# Antibody Fv variants against Jannaschia succinate dehydrogenase

Our target is succinate dehydrogenase from Jannaschia: MRHEILLLPLALAACDTALGTEVSRAAAKSAVNPILAARFPGLPLEPATNCVIDNATGSEIVTLAGVAATGAAPDDTTMRIVLDIVRRPATIECIAAEGLPVLLQTL

We start from this Fv, numbered sequentially along each chain (H: heavy, L: light, no prefix for the target): VH: QVQLVQSGAEVKKPGASVKVSCKAFGYAFTFSLTHWVRQAPGQGLEWVGWIVAYNGETNYAQKFQGRVTMTRDTSISTAYMELSRLRSDDTAVYYCARELILRQHLDIWGQGTMVTVSS VL: DIQMTQSPSSVSASVGDRVTIACRASESILQDLNWYQQRPGKAPQLLIYAADNLESGVPSRFSGSGSGTDFTLTINSLQPEDFATYYCQQNYLGTSTFGGGTKLEIK

The predicted pose of the binder on its target:
Amino acid sequence: MRHEILLLPLALAACDTALGTEVSRAAAKSAVNPILAARFPGLPLEPATNCVIDNATGSEIVTLAGVAATGAAPDDTTMRIVLDIVRRPATIECIAAEGLPVLLQTL
Amino acid sequence: QVQLVQSGAEVKKPGASVKVSCKAFGYAFTFSLTHWVRQAPGQGLEWVGWIVAYNGETNYAQKFQGRVTMTRDTSISTAYMELSRLRSDDTAVYYCARELILRQHLDIWGQGTMVTVSS
Amino acid sequence: DIQMTQSPSSVSASVGDRVTIACRASESILQDLNWYQQRPGKAPQLLIYAADNLESGVPSRFSGSGSGTDFTLTINSLQPEDFATYYCQQNYLGTSTFGGGTKLEIK
Repeated sequence: MRHEILLLPLALAACDTALGTEVSRAAAKSAVNPILAARFPGLPLEPATNCVIDNATGSEIVTLAGVAATGAAPDDTTMRIVLDIVRRPATIECIAAEGLPVLLQTL
Repeated sequence: QVQLVQSGAEVKKPGASVKVSCKAFGYAFTFSLTHWVRQAPGQGLEWVGWIVAYNGETNYAQKFQGRVTMTRDTSISTAYMELSRLRSDDTAVYYCARELILRQHLDIWGQGTMVTVSS
Repeated sequence: DIQMTQSPSSVSASVGDRVTIACRASESILQDLNWYQQRPGKAPQLLIYAADNLESGVPSRFSGSGSGTDFTLTINSLQPEDFATYYCQQNYLGTSTFGGGTKLEIK
């Protein structure tokens, strides 16, 4: 009789906790919000900020949260990260779906 | 079919004011900015400022602060630029141009309005 | 205010030539640089946005490059209809400035 040794799955590479992820997203929003307000006049700020965060990578969220934690004014690197996210088709679609109807009431 | 149509040419004396209109067709005017850009005869393009259609927020180039007022009427999809205390060096073609929110560029331009300031 | 310096102020070239026009910002504007063509007696038209994106309907012989302070418009295989004045424009953080223009003359 052969015994098969069961290998435990390597599921110990846990992501951040749901609470830790929410804190990082909230901090990242505070870095993004003033950039969008200054860079894109007329943008519906709350929906647009949410769309940027929703279409950011985990690495981008961590970077943006780190900027917020310092309280420093955004630098060129932070501006580039936010602008790259805004240019993504998924971000543009999100902003159109979430922001434009709230503003225009005519779409 | 998207276009901007401006009011006709104006001749003014020094010290007067001029108000140029820019009517939008074929797009959702409220989700846009209208920029104003002028060009003196034989010269380059000079940015005057912008207005946000839905809320009326404005930003003017420093050179025009205190002399320019931009307004809009969303019910007729029209932007306005008023320039006061006109001088002979305000003689130029005045263009309106559209920026769709998020786009950061001027993709549609009006035909231009010649404003001549002479004694 | 951000100054935009465009060079050369004029250039003479022949049909089929490659023409390069430079634009320099007085401080970093990332990629917030647009290029416009103005034919004599006409309103300007958008060619390139965000430094290197070709506007719809613009011929592929036009291209843009650059980031930070130094930007270039290139016209490959110059055509007779390309006789015009070219302007760069920064639209960084809610203000705008045009370059002085480059007049392209056909020999």

Every structure here is predicted, and every verdict on binding is computed from those structures rather than measured.

## Step 1: H:F31Y and H:Y54R

We begin with H:F31Y and H:Y54R, and the predicted effect is positive. In CDR-H1, the new tyrosine keeps the contact with L100 and trades L103 for V102. In CDR-H2, arginine gives up the old ring's packing against G42 and L103 but preserves the hydrogen bond to the G42 backbone. We cannot credit either mutation alone, and both enter the baseline, our best design so far.

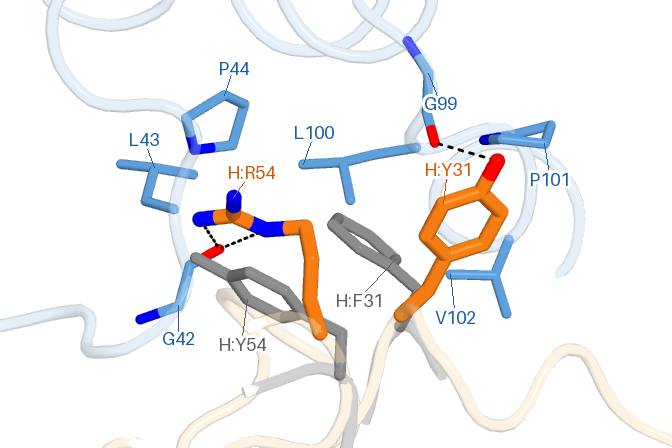
H:F31Y and H:Y54R near G42, L100 and V102, with old side chains gray, new ones orange and target residues blue. Only one of the repeated predictions is pictured each time, with dashes for its possible hydrogen bonds; the discussion ignores those that don't recur across predictions.

## Step 2: H:R54Y and L:L93W

Pairing H:R54Y with L:L93W scores below the baseline. The restored tyrosine still bonds to G42. In CDR-L3, leucine only grazes A38, R39 and M79, whereas tryptophan rests against I35, P74 and M79. Elsewhere, H:L102 loses I95, so local packing may come at a cost across the interface.

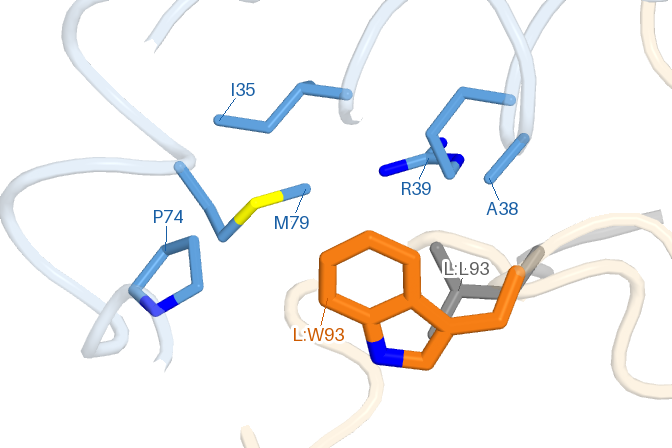
L:L93W with I35, A38, R39, P74 and M79.

## Step 3: H:I101S, L:S28L and L:L93F

H:I101S, L:S28L and L:L93F together are predicted to diminish binding sharply. In the baseline, H:I101 of CDR-H3 lies against G42 and L43, L:S28 hydrogen-bonds to D76, and L:L93 makes only light contact. The variant cannot be placed reliably. Serine offers less nonpolar surface and leucine has no hydroxyl for D76, so either could contribute.

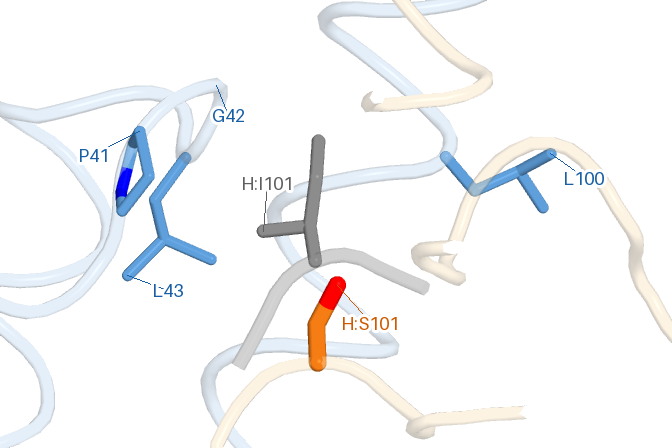
H:I101S beside P41, G42, L43 and L100.

## Step 4: H:I101F

H:I101F alone is computed to be strongly unfavorable. Isoleucine's fit against G42 and L43 gives way to a complex too uncertain to interpret. Both side chains are hydrophobic, so we infer that shape matters against this target loop.

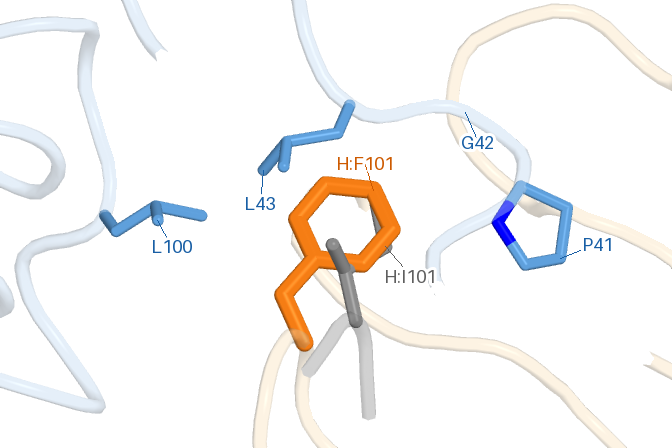
H:I101F beside P41, G42, L43 and L100.

## Step 5: H:R54L and H:I101D

With H:R54L and H:I101D, the modelled interface deteriorates severely, leaving no dependable arrangement. Leucine's side chain cannot donate a hydrogen bond to G42, and aspartate would put a charge where isoleucine meets G42 and L43. Both are plausible costs.

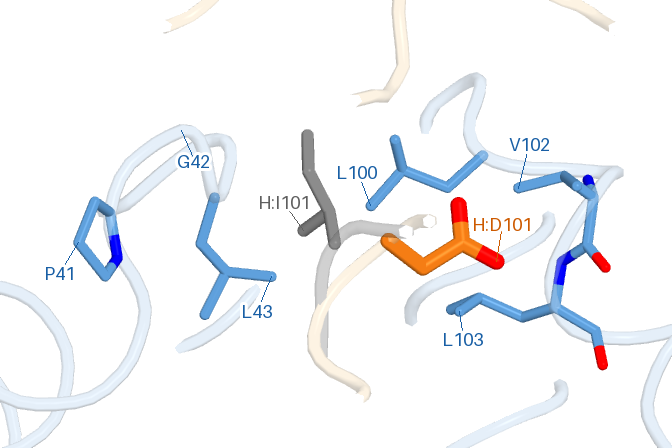
H:I101D laid onto the baseline's pose, near P41, G42, L43 and L103.

## Step 6: H:L102V, H:R103L and L:L93W

Next come H:L102V, H:R103L and L:L93W, whose predicted effect is negative. H:L102 nestles against F40, L43 and I95, which the shorter valine only brushes. H:L103 lacks arginine's faint contact with L107, and H:Q104 loses its hydrogen bond to the R39 backbone. The tryptophan sits more firmly against A38, R39 and M79, apparently without making up the difference.

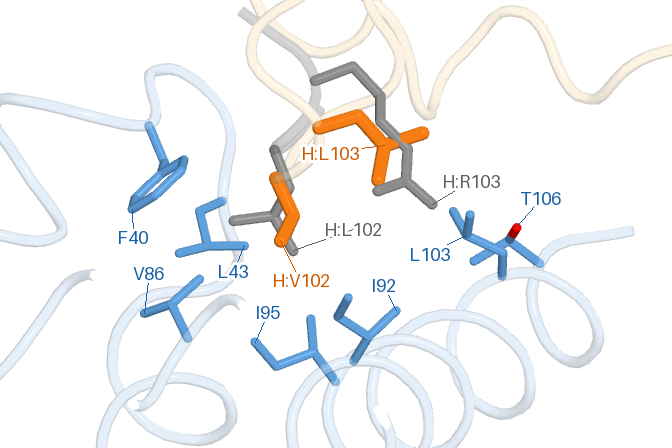
H:L102V and H:R103L with F40, L43, V86 and I95.

## Step 7: H:Y31F, H:L102I and H:R103H

The combination of H:Y31F, H:L102I and H:R103H scores below the baseline. Phenylalanine adds contacts with G99 and P101, while histidine skims L103 and T106 instead of L107. Isoleucine keeps F40 but exchanges L43 and I95 for V86 and L103. Leucine's shape may suit this hydrophobic patch better, though no step tests that alone.

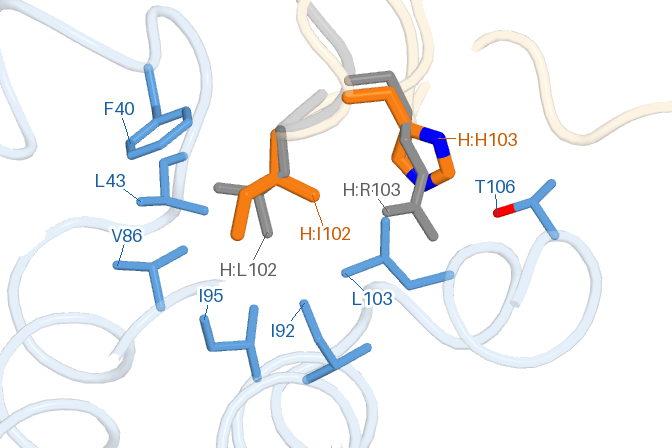
H:L102I and H:R103H with F40, V86, L103 and T106.

## Step 8: L:L30N

The single mutation L:L30N is predicted to diminish binding greatly. This CDR-L1 leucine leans on D76 and M79 in a target helix, and with asparagine the Fv has no trustworthy placement. The two residues are similar in size, which suggests that nonpolar character matters beside the methionine.

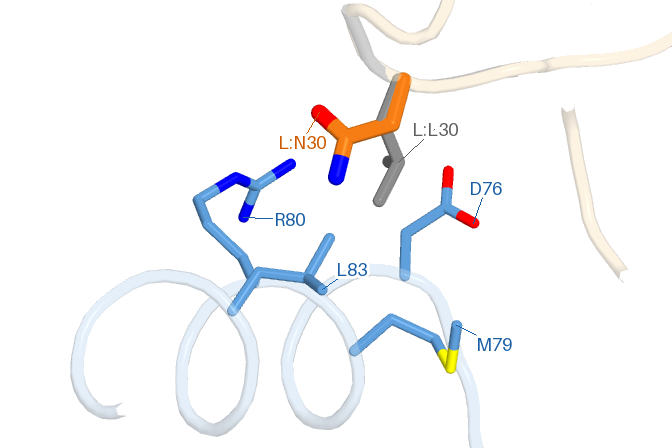
L:L30N laid onto the baseline's pose, near D76, M79, R80 and L83.

## Step 9: H:L100F, H:I101R and H:R103G

For H:L100F, H:I101R and H:R103G, the predicted effect is strongly negative, and the new contacts are unresolved. Beforehand, H:L100 has no consistent partner and H:R103 hardly reaches L107. A charge replacing isoleucine against G42 and L43 is one suspect, although glycine could also loosen CDR-H3.

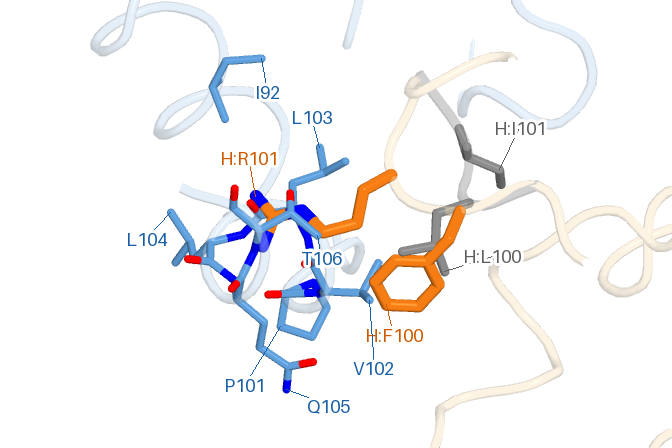
H:I101R and H:L100F laid onto the baseline's pose, near V102, L103 and T106.

## Step 10: L:D32W and L:Y92M

L:D32W with L:Y92M scores far below the baseline. The aspartate forms salt bridges with R39 and R87, and the tyrosine lies against M79. We have no reliable structure for the variant, but tryptophan cannot supply that negative charge, a likely part of the loss.

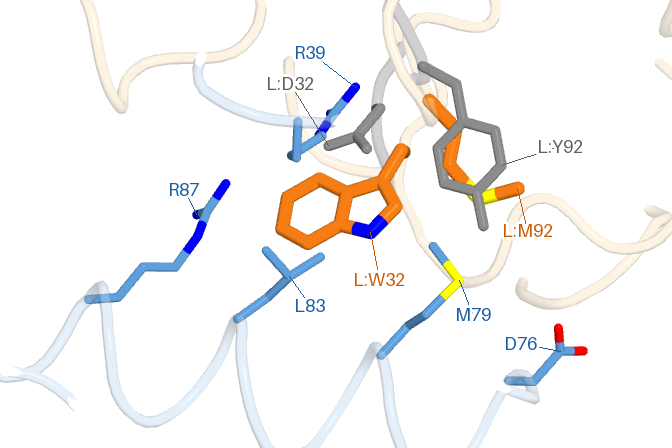
L:D32W and L:Y92M with R39, M79 and R87.

## Step 11: H:E99R

H:E99R, still on the baseline from step 1, is predicted to boost binding. Glutamate makes no lasting target contact, while arginine hydrogen-bonds to the R39 backbone, plausibly through its longer reach and donor groups.

Around it, H:R103 gains a hydrogen bond to the T106 backbone, the L:Y92 backbone bonds to R39, and L:L93 settles against R39. In exchange, H:L102 loses I95, H:Q104 loses F40, and L:D32 loses its salt bridge to R87. The net gain belongs to this one mutation, and we carry it forward.

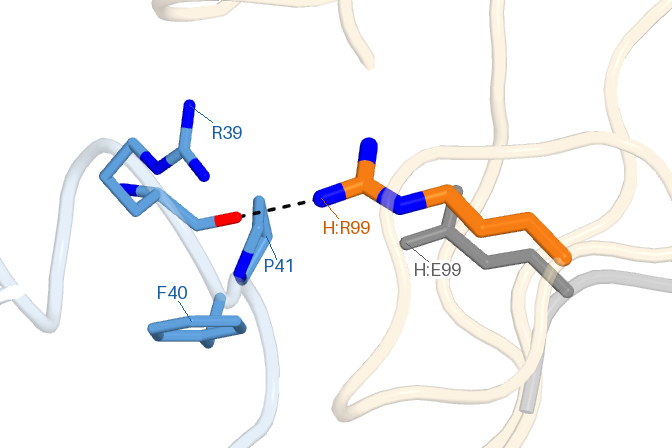
H:E99R beside R39, F40 and P41.

## Step 12: H:R99N and L:N91D

H:R99N plus L:N91D is computed to be unfavorable against the new baseline. Asparagine at H:99 loses the R39 bond, probably because it is too short, and the contacts just gained by H:R103, L:Y92 and L:L93 disappear too. L:91 goes from no regular contact to a mere brush with R39.

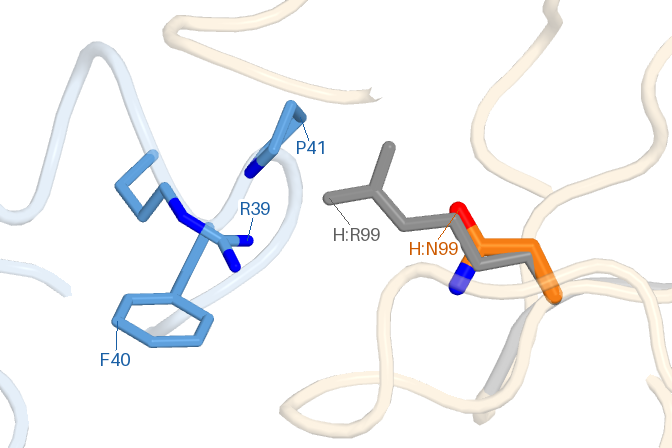
H:R99N beside R39, F40 and P41.

## Step 13: H:W50Q and H:I101W

When H:W50Q accompanies H:I101W, the modelled interface deteriorates. The new tryptophan keeps G42, adds L43 and L103, and hydrogen-bonds to the P41 backbone. However, glutamine scarcely reaches P41, which H:W50 covers in the baseline. H:L33 also loses P41, and H:L102 loses L43. Aromatic faces pair well with proline rings, so uncovering P41 may outweigh the gains.

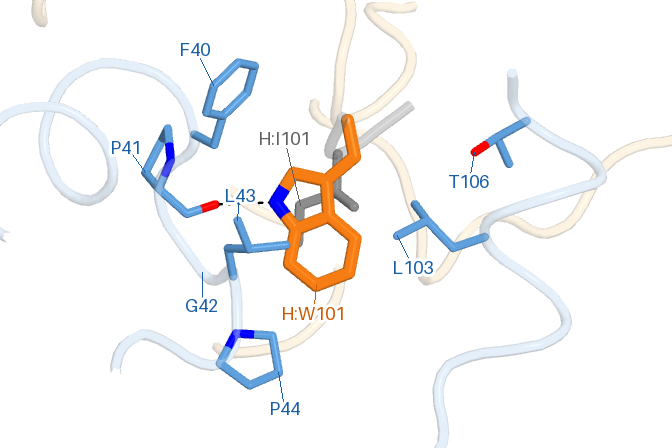
H:I101W with P41, G42, L43 and L103.

## Step 14: H:R54Y, H:L100N and H:I101F

H:R54Y, H:L100N and H:I101F have a large negative predicted effect. In this baseline, H:R54 bonds to G42 and touches P44, H:L100 meets T106, and H:I101 meets G42. The variant's position is uncertain. Step 4 makes phenylalanine a suspect, without clearing the other mutations.

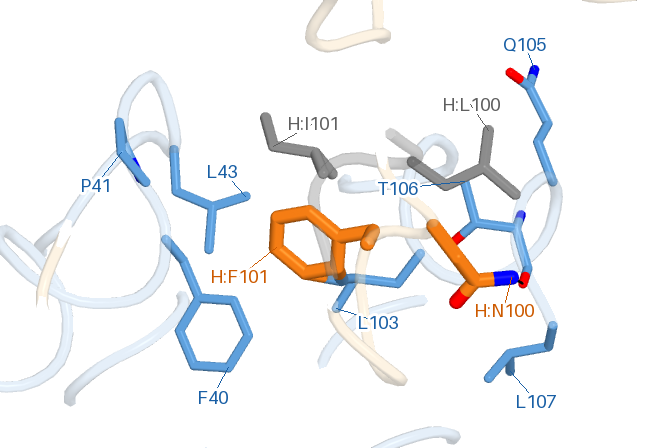
H:I101F and H:L100N with P41, L43, L103 and T106.

## Step 15: H:I101V

H:I101V scores about level with the baseline, so isoleucine stays. Valine holds G42 and adds L43 and L103, while H:R103 loses its bond to T106. Like isoleucine, valine is nonpolar and beta-branched, which may explain why it is tolerated.

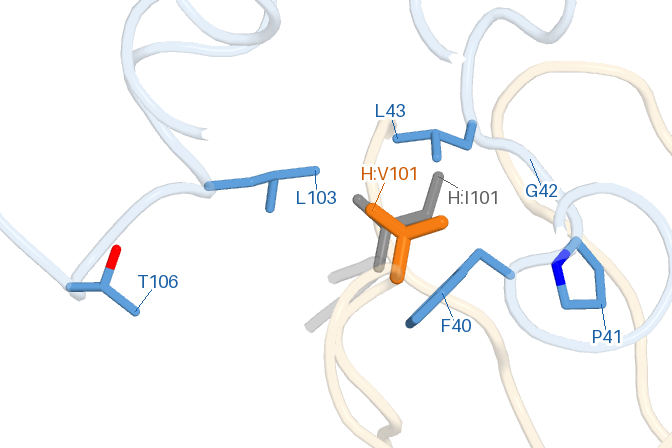
H:I101V with G42, L43, L103 and T106.

## Step 16: H:V52A, H:R103K and L:Q31D

With H:V52A, H:R103K and L:Q31D, the modelled interface improves. Where L:Q31 has no stable partner, aspartate forms a salt bridge with R87. Lysine keeps the T106 backbone bond but lets go of L107, and alanine touches P41 and G42 more lightly than valine does. Elsewhere, H:A28 gains V102 and H:I101 gains L103. The salt bridge is an appealing explanation, but it is not tested alone. We keep all three.

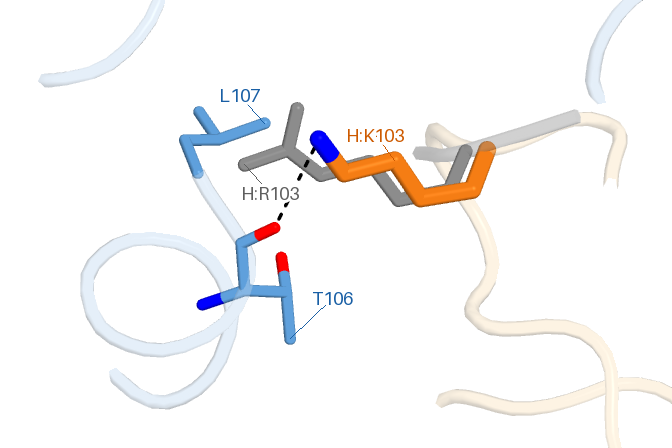
H:R103K beside T106 and L107.

## H:F31Y, H:V52A, H:Y54R, H:E99R, H:R103K and L:Q31D together

The design from step 16 is the best overall, scoring far above the start with a confidently predicted interface: VH: QVQLVQSGAEVKKPGASVKVSCKAFGYAFTYSLTHWVRQAPGQGLEWVGWIAARNGETNYAQKFQGRVTMTRDTSISTAYMELSRLRSDDTAVYYCARRLILKQHLDIWGQGTMVTVSS VL: DIQMTQSPSSVSASVGDRVTIACRASESILDDLNWYQQRPGKAPQLLIYAADNLESGVPSRFSGSGSGTDFTLTINSLQPEDFATYYCQQNYLGTSTFGGGTKLEIK

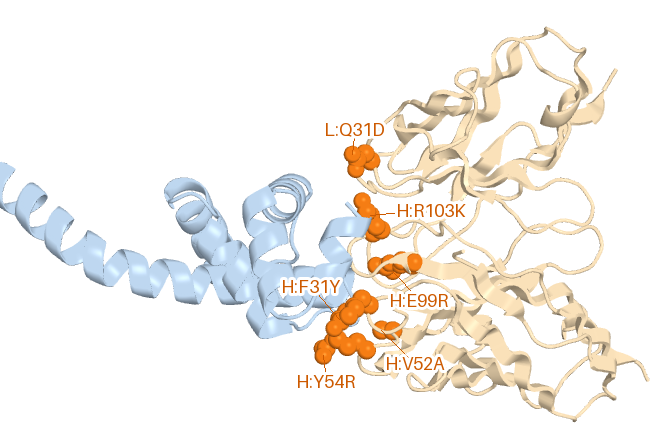
The whole final complex, with the target pale blue, the binder pale orange and side chains that differ from the start as orange spheres.

So what does this target want? The predictions favor nonpolar cover for its F40 to L43 loop: H:L33 and H:W50 against P41, leucine at H:102, and isoleucine or valine at H:101. On the helix bearing M79, they favor leucine at L:30, with L:Y92 nearby and L:S28 bonding to D76.

They also favor long hydrogen-bond donors facing the target backbone. Arginine at H:99, reaching R39, has the clearest support, while H:R54 at G42 and H:K103 at T106 come from combined mutations. Aspartates at L:31 and L:32 complement R87 and R39.

The clearest things to avoid, by these predictions, are phenylalanine at H:101 and asparagine at L:30. Combined mutations also argue, less directly, against polar or charged residues at H:101, tryptophan at L:93, and giving up the H:W50 ring or the L:D32 charge.